The target is a bacterial sugar acetyltransferase.

Target sequence: MTLARYVILGAGGHGRVLLSMLRALTGEVIGIVDVNPALKGKTVDDARVLGTDDVLETLDRTVLLVNGIGSVGSTERRQSAFESAKAKGFTFATVVHPRSIVDAATVLEEGSQVFAGAIVQTGSLIGANTILNSGATIDHDCRIARHCHIAPGSVLSGHVSVGGGTHIGAGATVIQGVTIGAGCVVGAGSVVIGDLPTGSKVVGSPAKPL

Starting binder sequence: RVLEALGATLEERNGILYAFVPKDRYTRDDYRRIRPEYQILVIAIVPNERGEEDVLLVLRPRAPR

The predicted pose of the binder on its target:
């Protein structure tokens, strides 16, 4: 029986963190796929870059994908890579760092990623392809939609909803009961005290539109 | 053990346990029953040798309490 074989999408810093984590789990990382054709055949942290995403056409569909494309504001590249690979018949692994705390009464959808020190409290749902980055806290009964990035050290209080493709910046705080629409960008260190419509870009404490 | 009751196929490598549970027999309540004994590190849907699907769970045993 072949245990688990992984291919990482993206050779950047997020992908390197996932590579390190998967190796600690004794998983076989076959290689990395990156859109930059100049990386083909090169190595990143001792993993081979197999080529661009056209390599996926040649891979056995039993290989588990891990989305190593992060975001600093826009989540569109990460979402596009996930959707394209799903259309080709691949499955993404849900990966949970051994030093995270995830309550038993949570839902982690396909390809969600929970990093070191992250906390997910009871009743919360983490949508597909969503990143809960290092030290992020998701309190009780939150609903985080797909393709989101909850960046390092951010805190979502209880009953927070976050629409798809939203980026919550590092160290940001969202108070209880807030609804954040899809495609929002919350600046690092911001304090969100009220609902944000779809497409909002906010910064500050309290957070204000840019 | 809870994994054997689920009909899991088990493999171990370097203290990491790989459990393959038939997808049609795996429920959310089973997730909750596994959590006290094991830290769940990876969850994925994988094909099996019969052309059906399994849930793969990559697990680390928790220390005794």
């Amino acid at each position: 029986m072949t245990l688990a074989r992984y291919v990482i999408l993206g050779a950047g810093g997020h992908g390197r963190v996932l590579l390190s984590m998967l190796r600690a789990l004794t998983g076989e990382v076959i290689g990395i796929v990156d859109v930059n054709p100049a990386l083909k055949g090169k190595t990143v942290d001792d993993a081979r870059v197999l080529g661009t995403d056209d390599v996926l056409e040649t891979l056995d569909r039993t290989v588990l994908l891990v989305n190593g494309i992060g975001s600093v504001g826009s989540t569109e590249r990460r979402q596009s890579a996930f959707e394209s690979a799903k259309a080709k018949g691949f499955t993404f692994a849900t990966v949970v760092h051994p030093r995270s705390i995830v309550d038993a009464a949570t839902v982690l959808e396909e390809g969600s990623q929970v990093f070191a020190g992250a906390i997910v409290q009871t009743g919360s749902l983490i949508g597909a392809n969503t990143i809960l980055n290092s030290g992020a806290t998701i309190d009780h009964d939150c609903r985080i939609a797909r393709h989101c990035h909850i960046a390092p050290g951010s805190v979502l209080s209880g009953h927070v909803s976050v629409g798809g493709g939203t980026h919550i910046g590092a160290g940001a705080t969202v108070i209880q009961g807030v609804t954040i629409g899809a495609g929002c960008v919350v600046g690092a260190g911001s304090v969100v005290i009220g609902d944000l419509p779809t497409g909002s870009k906010v910064v500050g404490s309290p957070a204000k539109p840019l | 053990r809870v994994l054997e009751a689920l009909g899991a196929t088990l493999e171990e490598r370097n203290g990491i346990l790989y459990a393959f549970v038939p997808k049609d027999r795996y429920t959310r309540d089973d997730y909750r029953r596994i959590r006290p004994e094991y830290q769940i590190l990876v969850i994925a849907i994988v094909p099996n040798e019969r052309g059906e699907e399994d849930v793969l769970l990559v697990l680390r045993p928790r220390a005794p309490r």

Every structure and every change in binding described here is a computer prediction, not a measurement.

Is predicted binding tighter or looser after mutating the binder's tyrosine 18 to valine and arginine 28 to tyrosine?

Result: Looser. Tyr18 packs against the target's Leu3 and hydrogen-bonds to Thr26 and the Leu25 backbone, whereas valine, short and without a hydroxyl, only grazes the surface. The new Tyr28 likewise gives up arginine's hydrogen bond to the target's Ala105 backbone and its packing on Val107. Either loss could be responsible. The starting design remains the template, the best design so far, on which the next step builds.

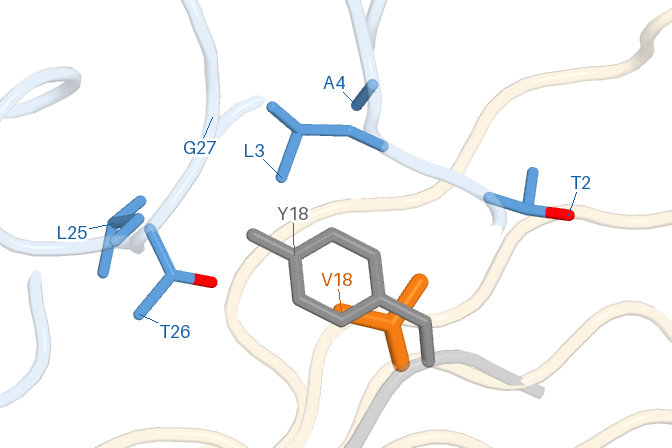
Tyrosine 18 to valine near the target's Leu3, Leu25 and Thr26, with the old side chain gray, the new one orange and target residues blue. Dashes in these pictures mark polar contacts in a single prediction; the text counts only contacts that most of the models share.

Is a variant taking tyrosine 18 to serine, arginine 35 to isoleucine and alanine 44 to glutamate predicted to improve on the template?

Result: No, it is a large step backward, and no reliable complex emerges. In the template, Ala44 sits against the target's Leu64 and Ala93, a nonpolar spot likely to suit a charged glutamate poorly. The hydrogen bonds of the binder's Tyr18 and Arg35 are also at stake, so the cause stays uncertain.

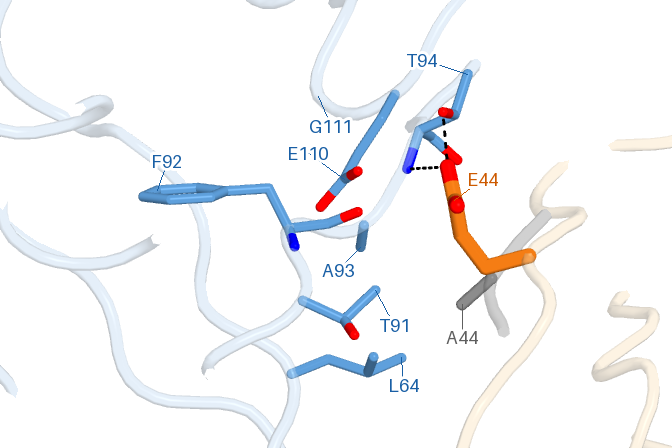
Alanine 44 to glutamate near the target's Leu64, Ala93 and Thr94.

Would you expect glutamate 11 to tyrosine and phenylalanine 20 to tyrosine to help this binder engage the target?

Result: No, predicted engagement seems unaffected. Both strand positions face the start of the target chain. Tyr11 adds packing on Met1 to the existing Leu3 contact, while Tyr20 trades packing on those two residues for a hydrogen bond to the Thr2 backbone. Gains and losses may cancel, and the template stays.

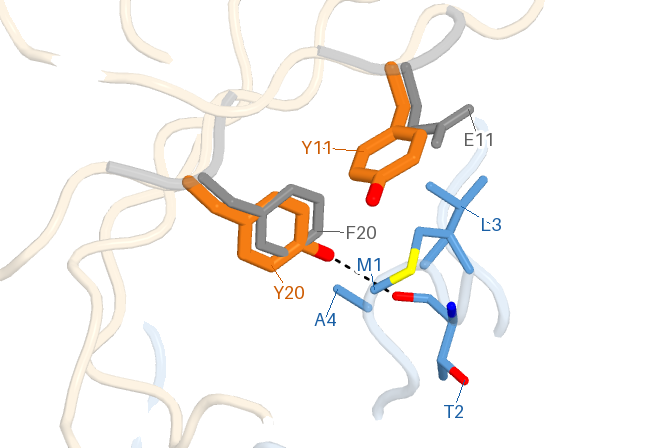
Phenylalanine 20 to tyrosine and glutamate 11 to tyrosine beside the target's Met1, Thr2 and Leu3.

Could glutamine 39 to tyrosine and arginine 60 to methionine cost the binder some of its grip?

Result: No, the modelled grip stays as before. Gln39 packs on the target's Pro98 and hydrogen-bonds to its backbone, while tyrosine only brushes it. Met60 packs on that proline as arginine does, so neither the hydrogen bond nor the charge looks essential. Neither mutation is kept.

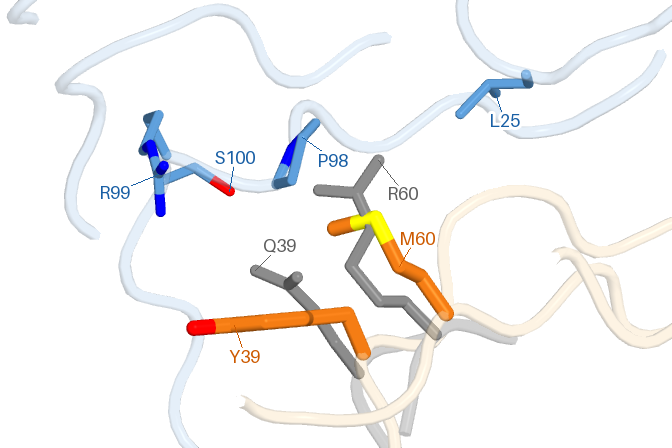
Glutamine 39 to tyrosine and arginine 60 to methionine around the target's Pro98.

Is predicted binding diminished by valine 42 to isoleucine and leucine 56 to tyrosine?

Result: No, it is enhanced. Both original residues, on the binder's third and fourth strands, scarcely reach the target. Isoleucine, one carbon larger than valine, packs against the target's Tyr6 and Leu25, and Tyr56 packs on Ala4 and hydrogen-bonds to its backbone. The pair probably fills underused space, and both mutations enter the template.

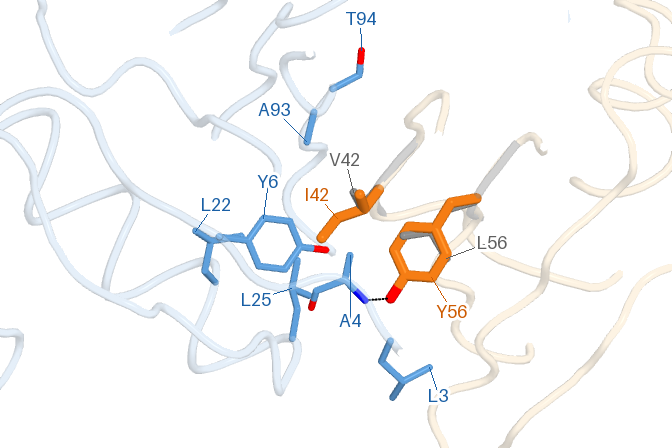
Valine 42 to isoleucine and leucine 56 to tyrosine near the target's Ala4, Tyr6 and Leu25.

How does predicted affinity change with isoleucine 42 to tyrosine, alanine 44 to tyrosine and arginine 60 to isoleucine?

Result: It falls sharply, and the binder finds no dependable placement. Ile42 already meets the target's Tyr6 and Leu25, and Ala44 meets Leu64 and Ala93, so two bulky rings may crowd the strand away. Arg60 only skims the target's Pro98 in this template and seems a less likely cause.

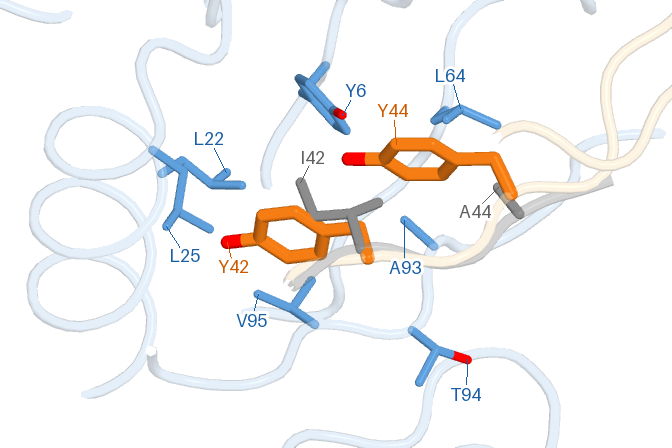
Isoleucine 42 to tyrosine and alanine 44 to tyrosine, laid onto the template's pose, near the target's Tyr6, Leu25, Leu64 and Ala93.

Should we expect tighter or looser binding after arginine 35 to isoleucine and isoleucine 45 to asparagine?

Result: Neither, really, in the prediction. On the binder's second helix, Ile35 loses arginine's hydrogen bond to the target's Val102 backbone but packs on Asp103 and Ala104. Position 45 hardly meets the target with either residue. The template stays, and Ile35 now looks an unlikely sole cause of the second step's decline.

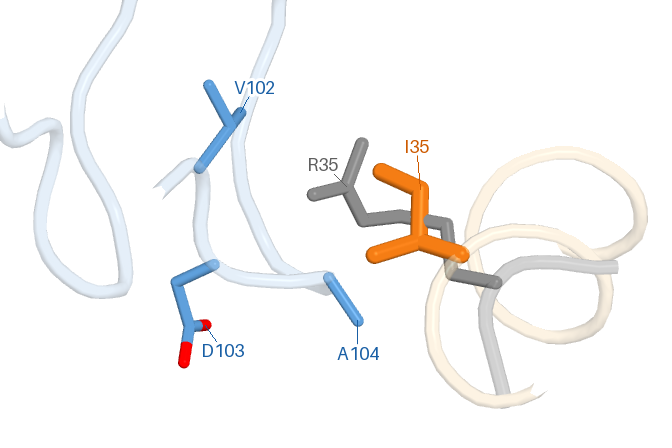
Arginine 35 to isoleucine beside the target's Val102, Asp103 and Ala104.

Do tyrosine 56 to phenylalanine and arginine 60 to valine give a predicted improvement on the template?

Result: No, the two designs are roughly equal. Phe56 keeps the packing on the target's Ala4 without the hydrogen bond, suggesting that the ring matters more than the hydroxyl. Val60 loses an already faint contact with the target's Pro98. The template is unchanged.

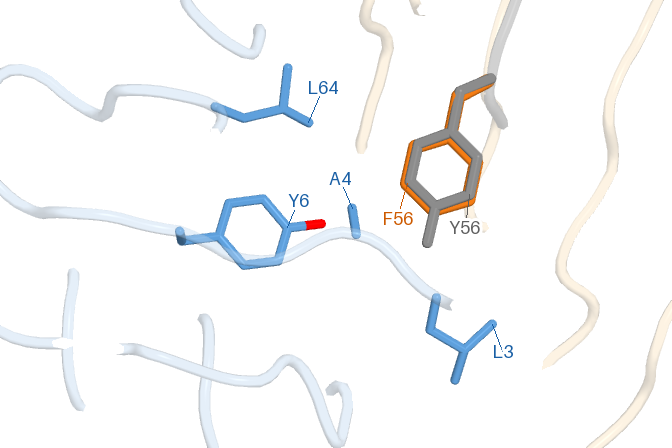
Tyrosine 56 to phenylalanine near the target's Ala4, Tyr6 and Leu64.

Would you expect phenylalanine 20 to histidine and isoleucine 43 to proline to help engagement?

Result: No, they are predicted to hinder it. His20 still packs on the target's Met1 and gains a hydrogen bond to the Thr2 backbone. Pro43 keeps a backbone hydrogen bond with the target's Thr94 and packs on it, but the binder's neighboring Ala44 loses contact with Ala93. Proline has a constrained backbone and no amide hydrogen, so it may distort this strand, although the histidine cannot be excluded.

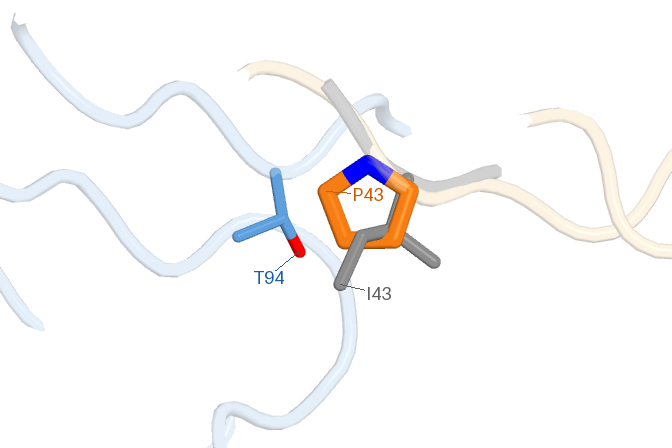
Isoleucine 43 to proline beside the target's Thr94.

Could tyrosine 31 to histidine and isoleucine 42 to valine weaken the binder's hold?

Result: No, the computed hold is about the same. His31 loses tyrosine's packing on the target's Ala104, and Val42 again only grazes Tyr6 and Leu25. This hints that Tyr56 supplies much of the earlier gain, though the accompanying histidine prevents a clean comparison. The template keeps Tyr31 and Ile42.

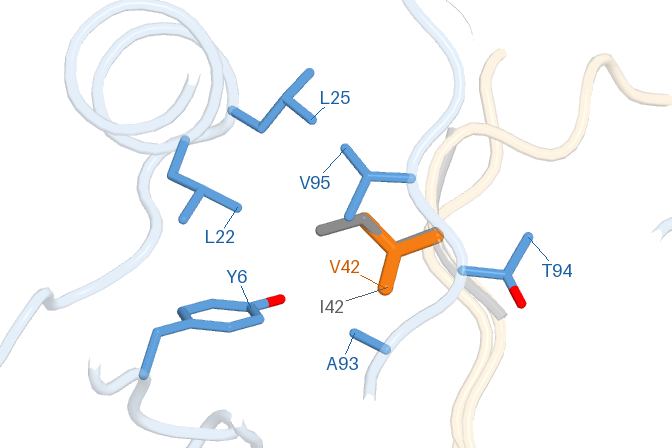
Isoleucine 42 to valine near the target's Tyr6, Leu25, Ala93 and Thr94.

Is modelled binding diminished in a variant with phenylalanine 20 to methionine and leucine 41 to isoleucine?

Result: Yes, it is diminished. Met20 preserves the packing on the target's Met1. Ile41 keeps the Leu25 contact and the backbone hydrogen bond with Val96 but no longer reaches Pro98, perhaps because isoleucine branches closer to the backbone. Farther along, the binder's Val46 and Pro47 lose their packing on the target's Leu64 and Thr62.

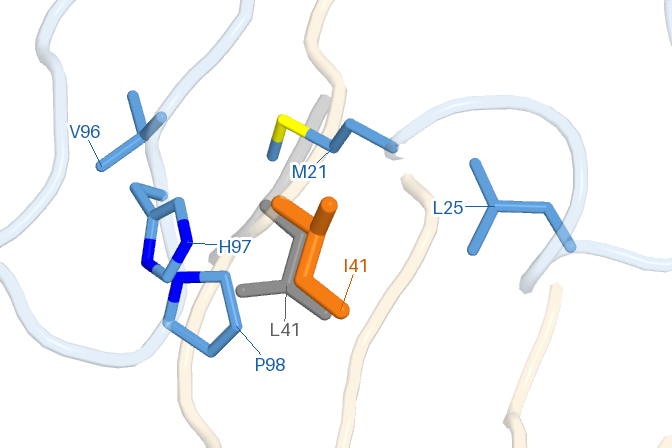
Leucine 41 to isoleucine near the target's Leu25, Val96 and Pro98.

What happens to predicted affinity with leucine 41 to isoleucine and isoleucine 42 to serine?

Result: It falls. Ile41 again misses the target's Pro98. Ser42 replaces nonpolar packing on Tyr6 and Leu25 with hydrogen bonds to Tyr6 and the Thr94 backbone, and even a new salt bridge from the binder's Arg28 to the target's Glu109 does not compensate. Two declines sharing Ile41 cast suspicion on it, though it never appears alone.

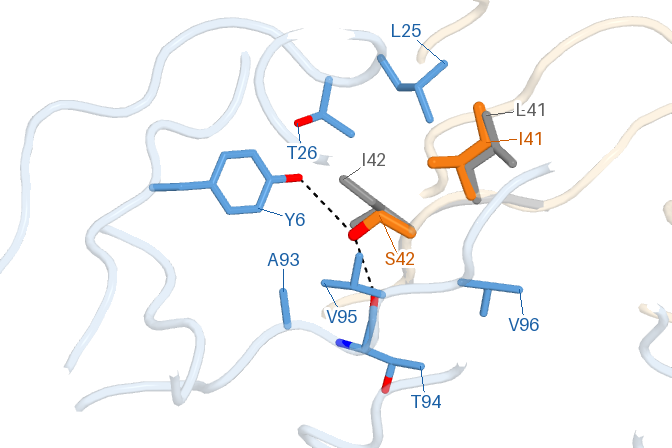
Leucine 41 to isoleucine and isoleucine 42 to serine near the target's Tyr6, Leu25, Thr94 and Val96.

Does the prediction show tighter or looser binding after isoleucine 42 to asparagine, isoleucine 45 to valine and arginine 60 to leucine?

Result: Much looser, with no trustworthy bound arrangement. Positions 45 and 60 make little contact in the template and tolerate other mutations. That points tentatively to Asn42, whose polar amide would replace the hydrocarbon resting on the target's Tyr6 and Leu25.

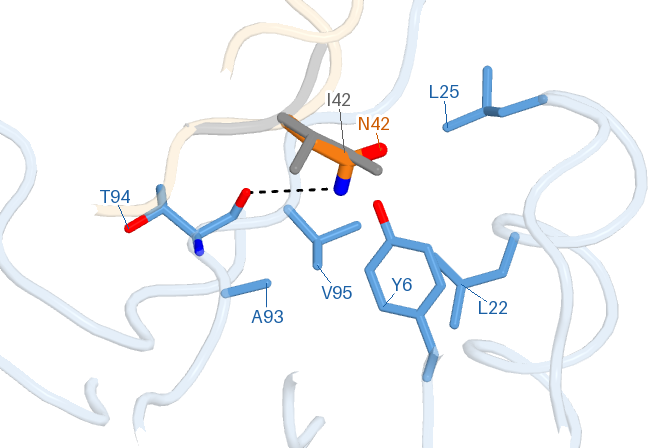
Isoleucine 42 to asparagine near the target's Tyr6, Leu22 and Leu25.

Is the template predicted to benefit from threonine 9 to glutamate, glutamate 11 to tyrosine and tyrosine 56 to tryptophan?

Result: No, this is a major setback, and the pose becomes too uncertain to read. In the template, Thr9 and Glu11 pack on the target's Met1, and Tyr56 on Ala4. Tyr11 is tolerated in the third step, so the likelier causes are an oversized tryptophan or the new negative charge at position 9.

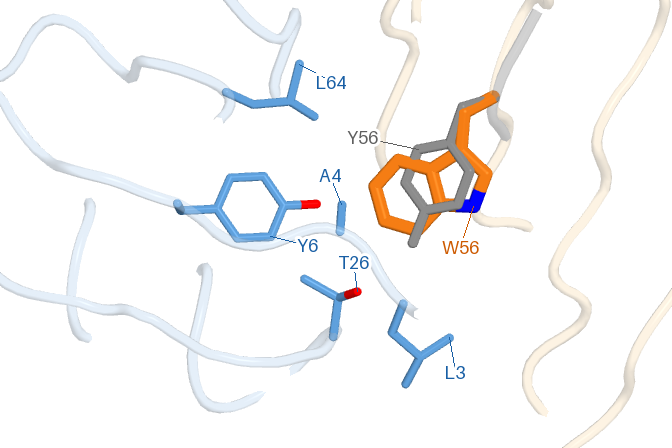
Tyrosine 56 to tryptophan near the target's Leu3, Ala4 and Tyr6.

Would you expect tyrosine 31 to histidine, leucine 41 to tyrosine and isoleucine 43 to glutamine to help the binder engage?

Result: Yes, by the prediction they should help. Tyr41 keeps leucine's contacts with the target's Leu25, Pro98 and Val96 backbone, while offering a broader surface. Gln43 retains the backbone bond with Thr94, adds packing on it, and reaches the target's Leu108 backbone with a hydrogen bond. His31 gives up the Ala104 contact, so the two strand mutations are the more plausible contributors. All three join the template.

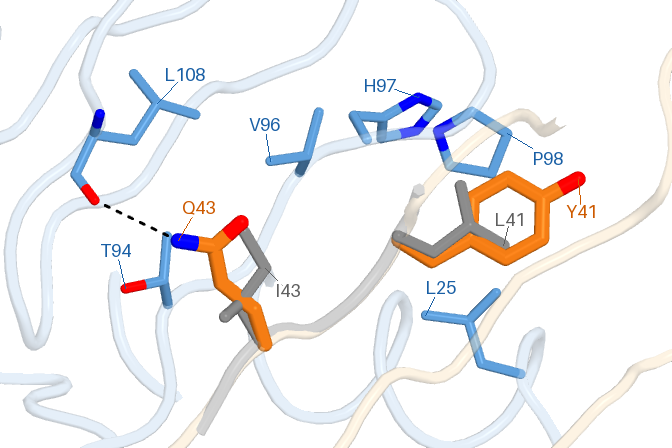
Leucine 41 to tyrosine and isoleucine 43 to glutamine near the target's Leu25, Thr94, Pro98 and Leu108.

Could threonine 9 to arginine and proline 36 to arginine cost the binder some grip?

Result: No, the predicted grip tightens. Arg9 packs on the target's Met1 as threonine does, and Arg36 touches Ala104 less than proline does, while the binder's Arg35 gains packing on Val102. These contacts do not really explain the gain, although removing a proline might let the second helix settle differently. Both mutations are carried forward.

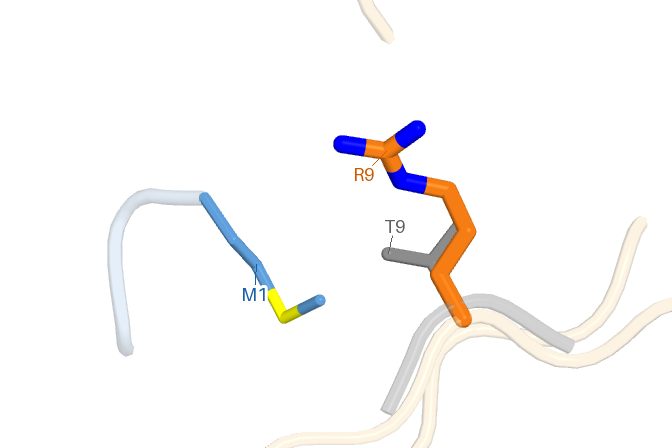
Threonine 9 to arginine beside the target's Met1.

Is computed binding diminished by glutamate 11 to valine and aspartate 54 to leucine?

Result: No, it is essentially unchanged. Position 11 shifts its packing from the target's Met1 to Leu3, and Leu54 reaches Met1 where aspartate has no lasting contact. Extra nonpolar contact at this end of the chain seems to buy little, and the template stays.

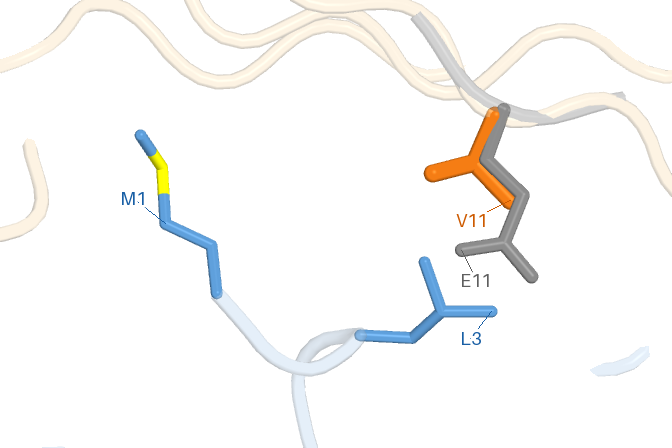
Glutamate 11 to valine beside the target's Met1 and Leu3.

How does predicted affinity respond to tyrosine 18 to histidine and arginine 36 to glutamate?

Result: It holds steady. His18 loses the hydrogen bond to the target's Leu25 backbone but keeps the Leu3 packing and the Thr26 hydrogen bond, so a smaller polar ring seems adequate. Glu36 packs on the target's Ala104, and the tolerated charge reversal suggests that position 36 need not be positive. Neither mutation is adopted.

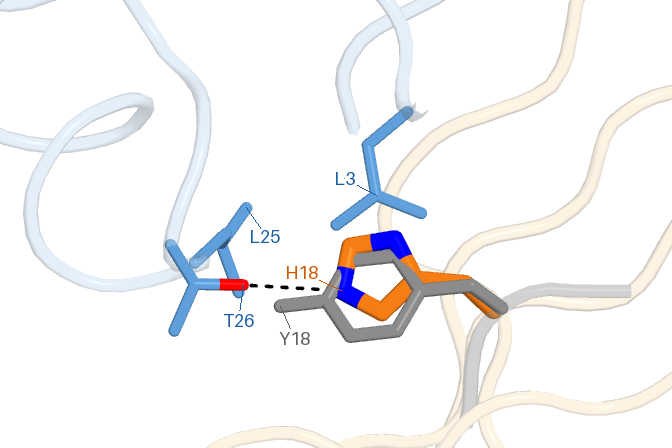
Tyrosine 18 to histidine near the target's Leu3, Leu25 and Thr26.

The best design is therefore the template from the sixteenth step, predicted to bind far better than the start. It carries Arg9, His31, Arg36, Tyr41, Ile42, Gln43 and Tyr56.

Final binder sequence: RVLEALGARLEERNGILYAFVPKDRYTRDDHRRIRREYQIYIQAIVPNERGEEDVYLVLRPRAPR

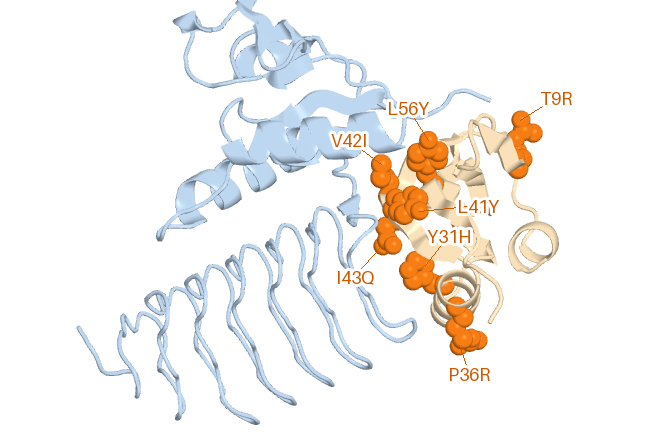
The whole final complex, with the target pale blue, the binder pale orange and the side chains that differ from the start as orange spheres.

So what does this target want? The predictions favor a binder strand whose positions 41 and 43 pair backbone to backbone with the target's Val96 and Thr94. Along it, they favor tyrosine or leucine at 41 to span Leu25 and Pro98, isoleucine or valine at 42 facing Tyr6 and Leu25, glutamine at 43 to reach Leu108, and a small alanine at 44 against Leu64 and Ala93.

Around that strand, they favor tyrosine or phenylalanine at 56 against the target's Ala4, and a hydrogen-bonding ring at 18 between Leu3 and Thr26. The binder's second helix rests on the loop around the target's Ala104 and accepts varied side chains at 31, 35 and 36.

Because the mutations come in groups, the warnings are inferences. The predictions argue against isoleucine at 41, polar or bulky residues at 42, proline at 43, large or charged residues at 44 and short side chains at 18, and they counsel caution with tryptophan at 56 and glutamate at 9.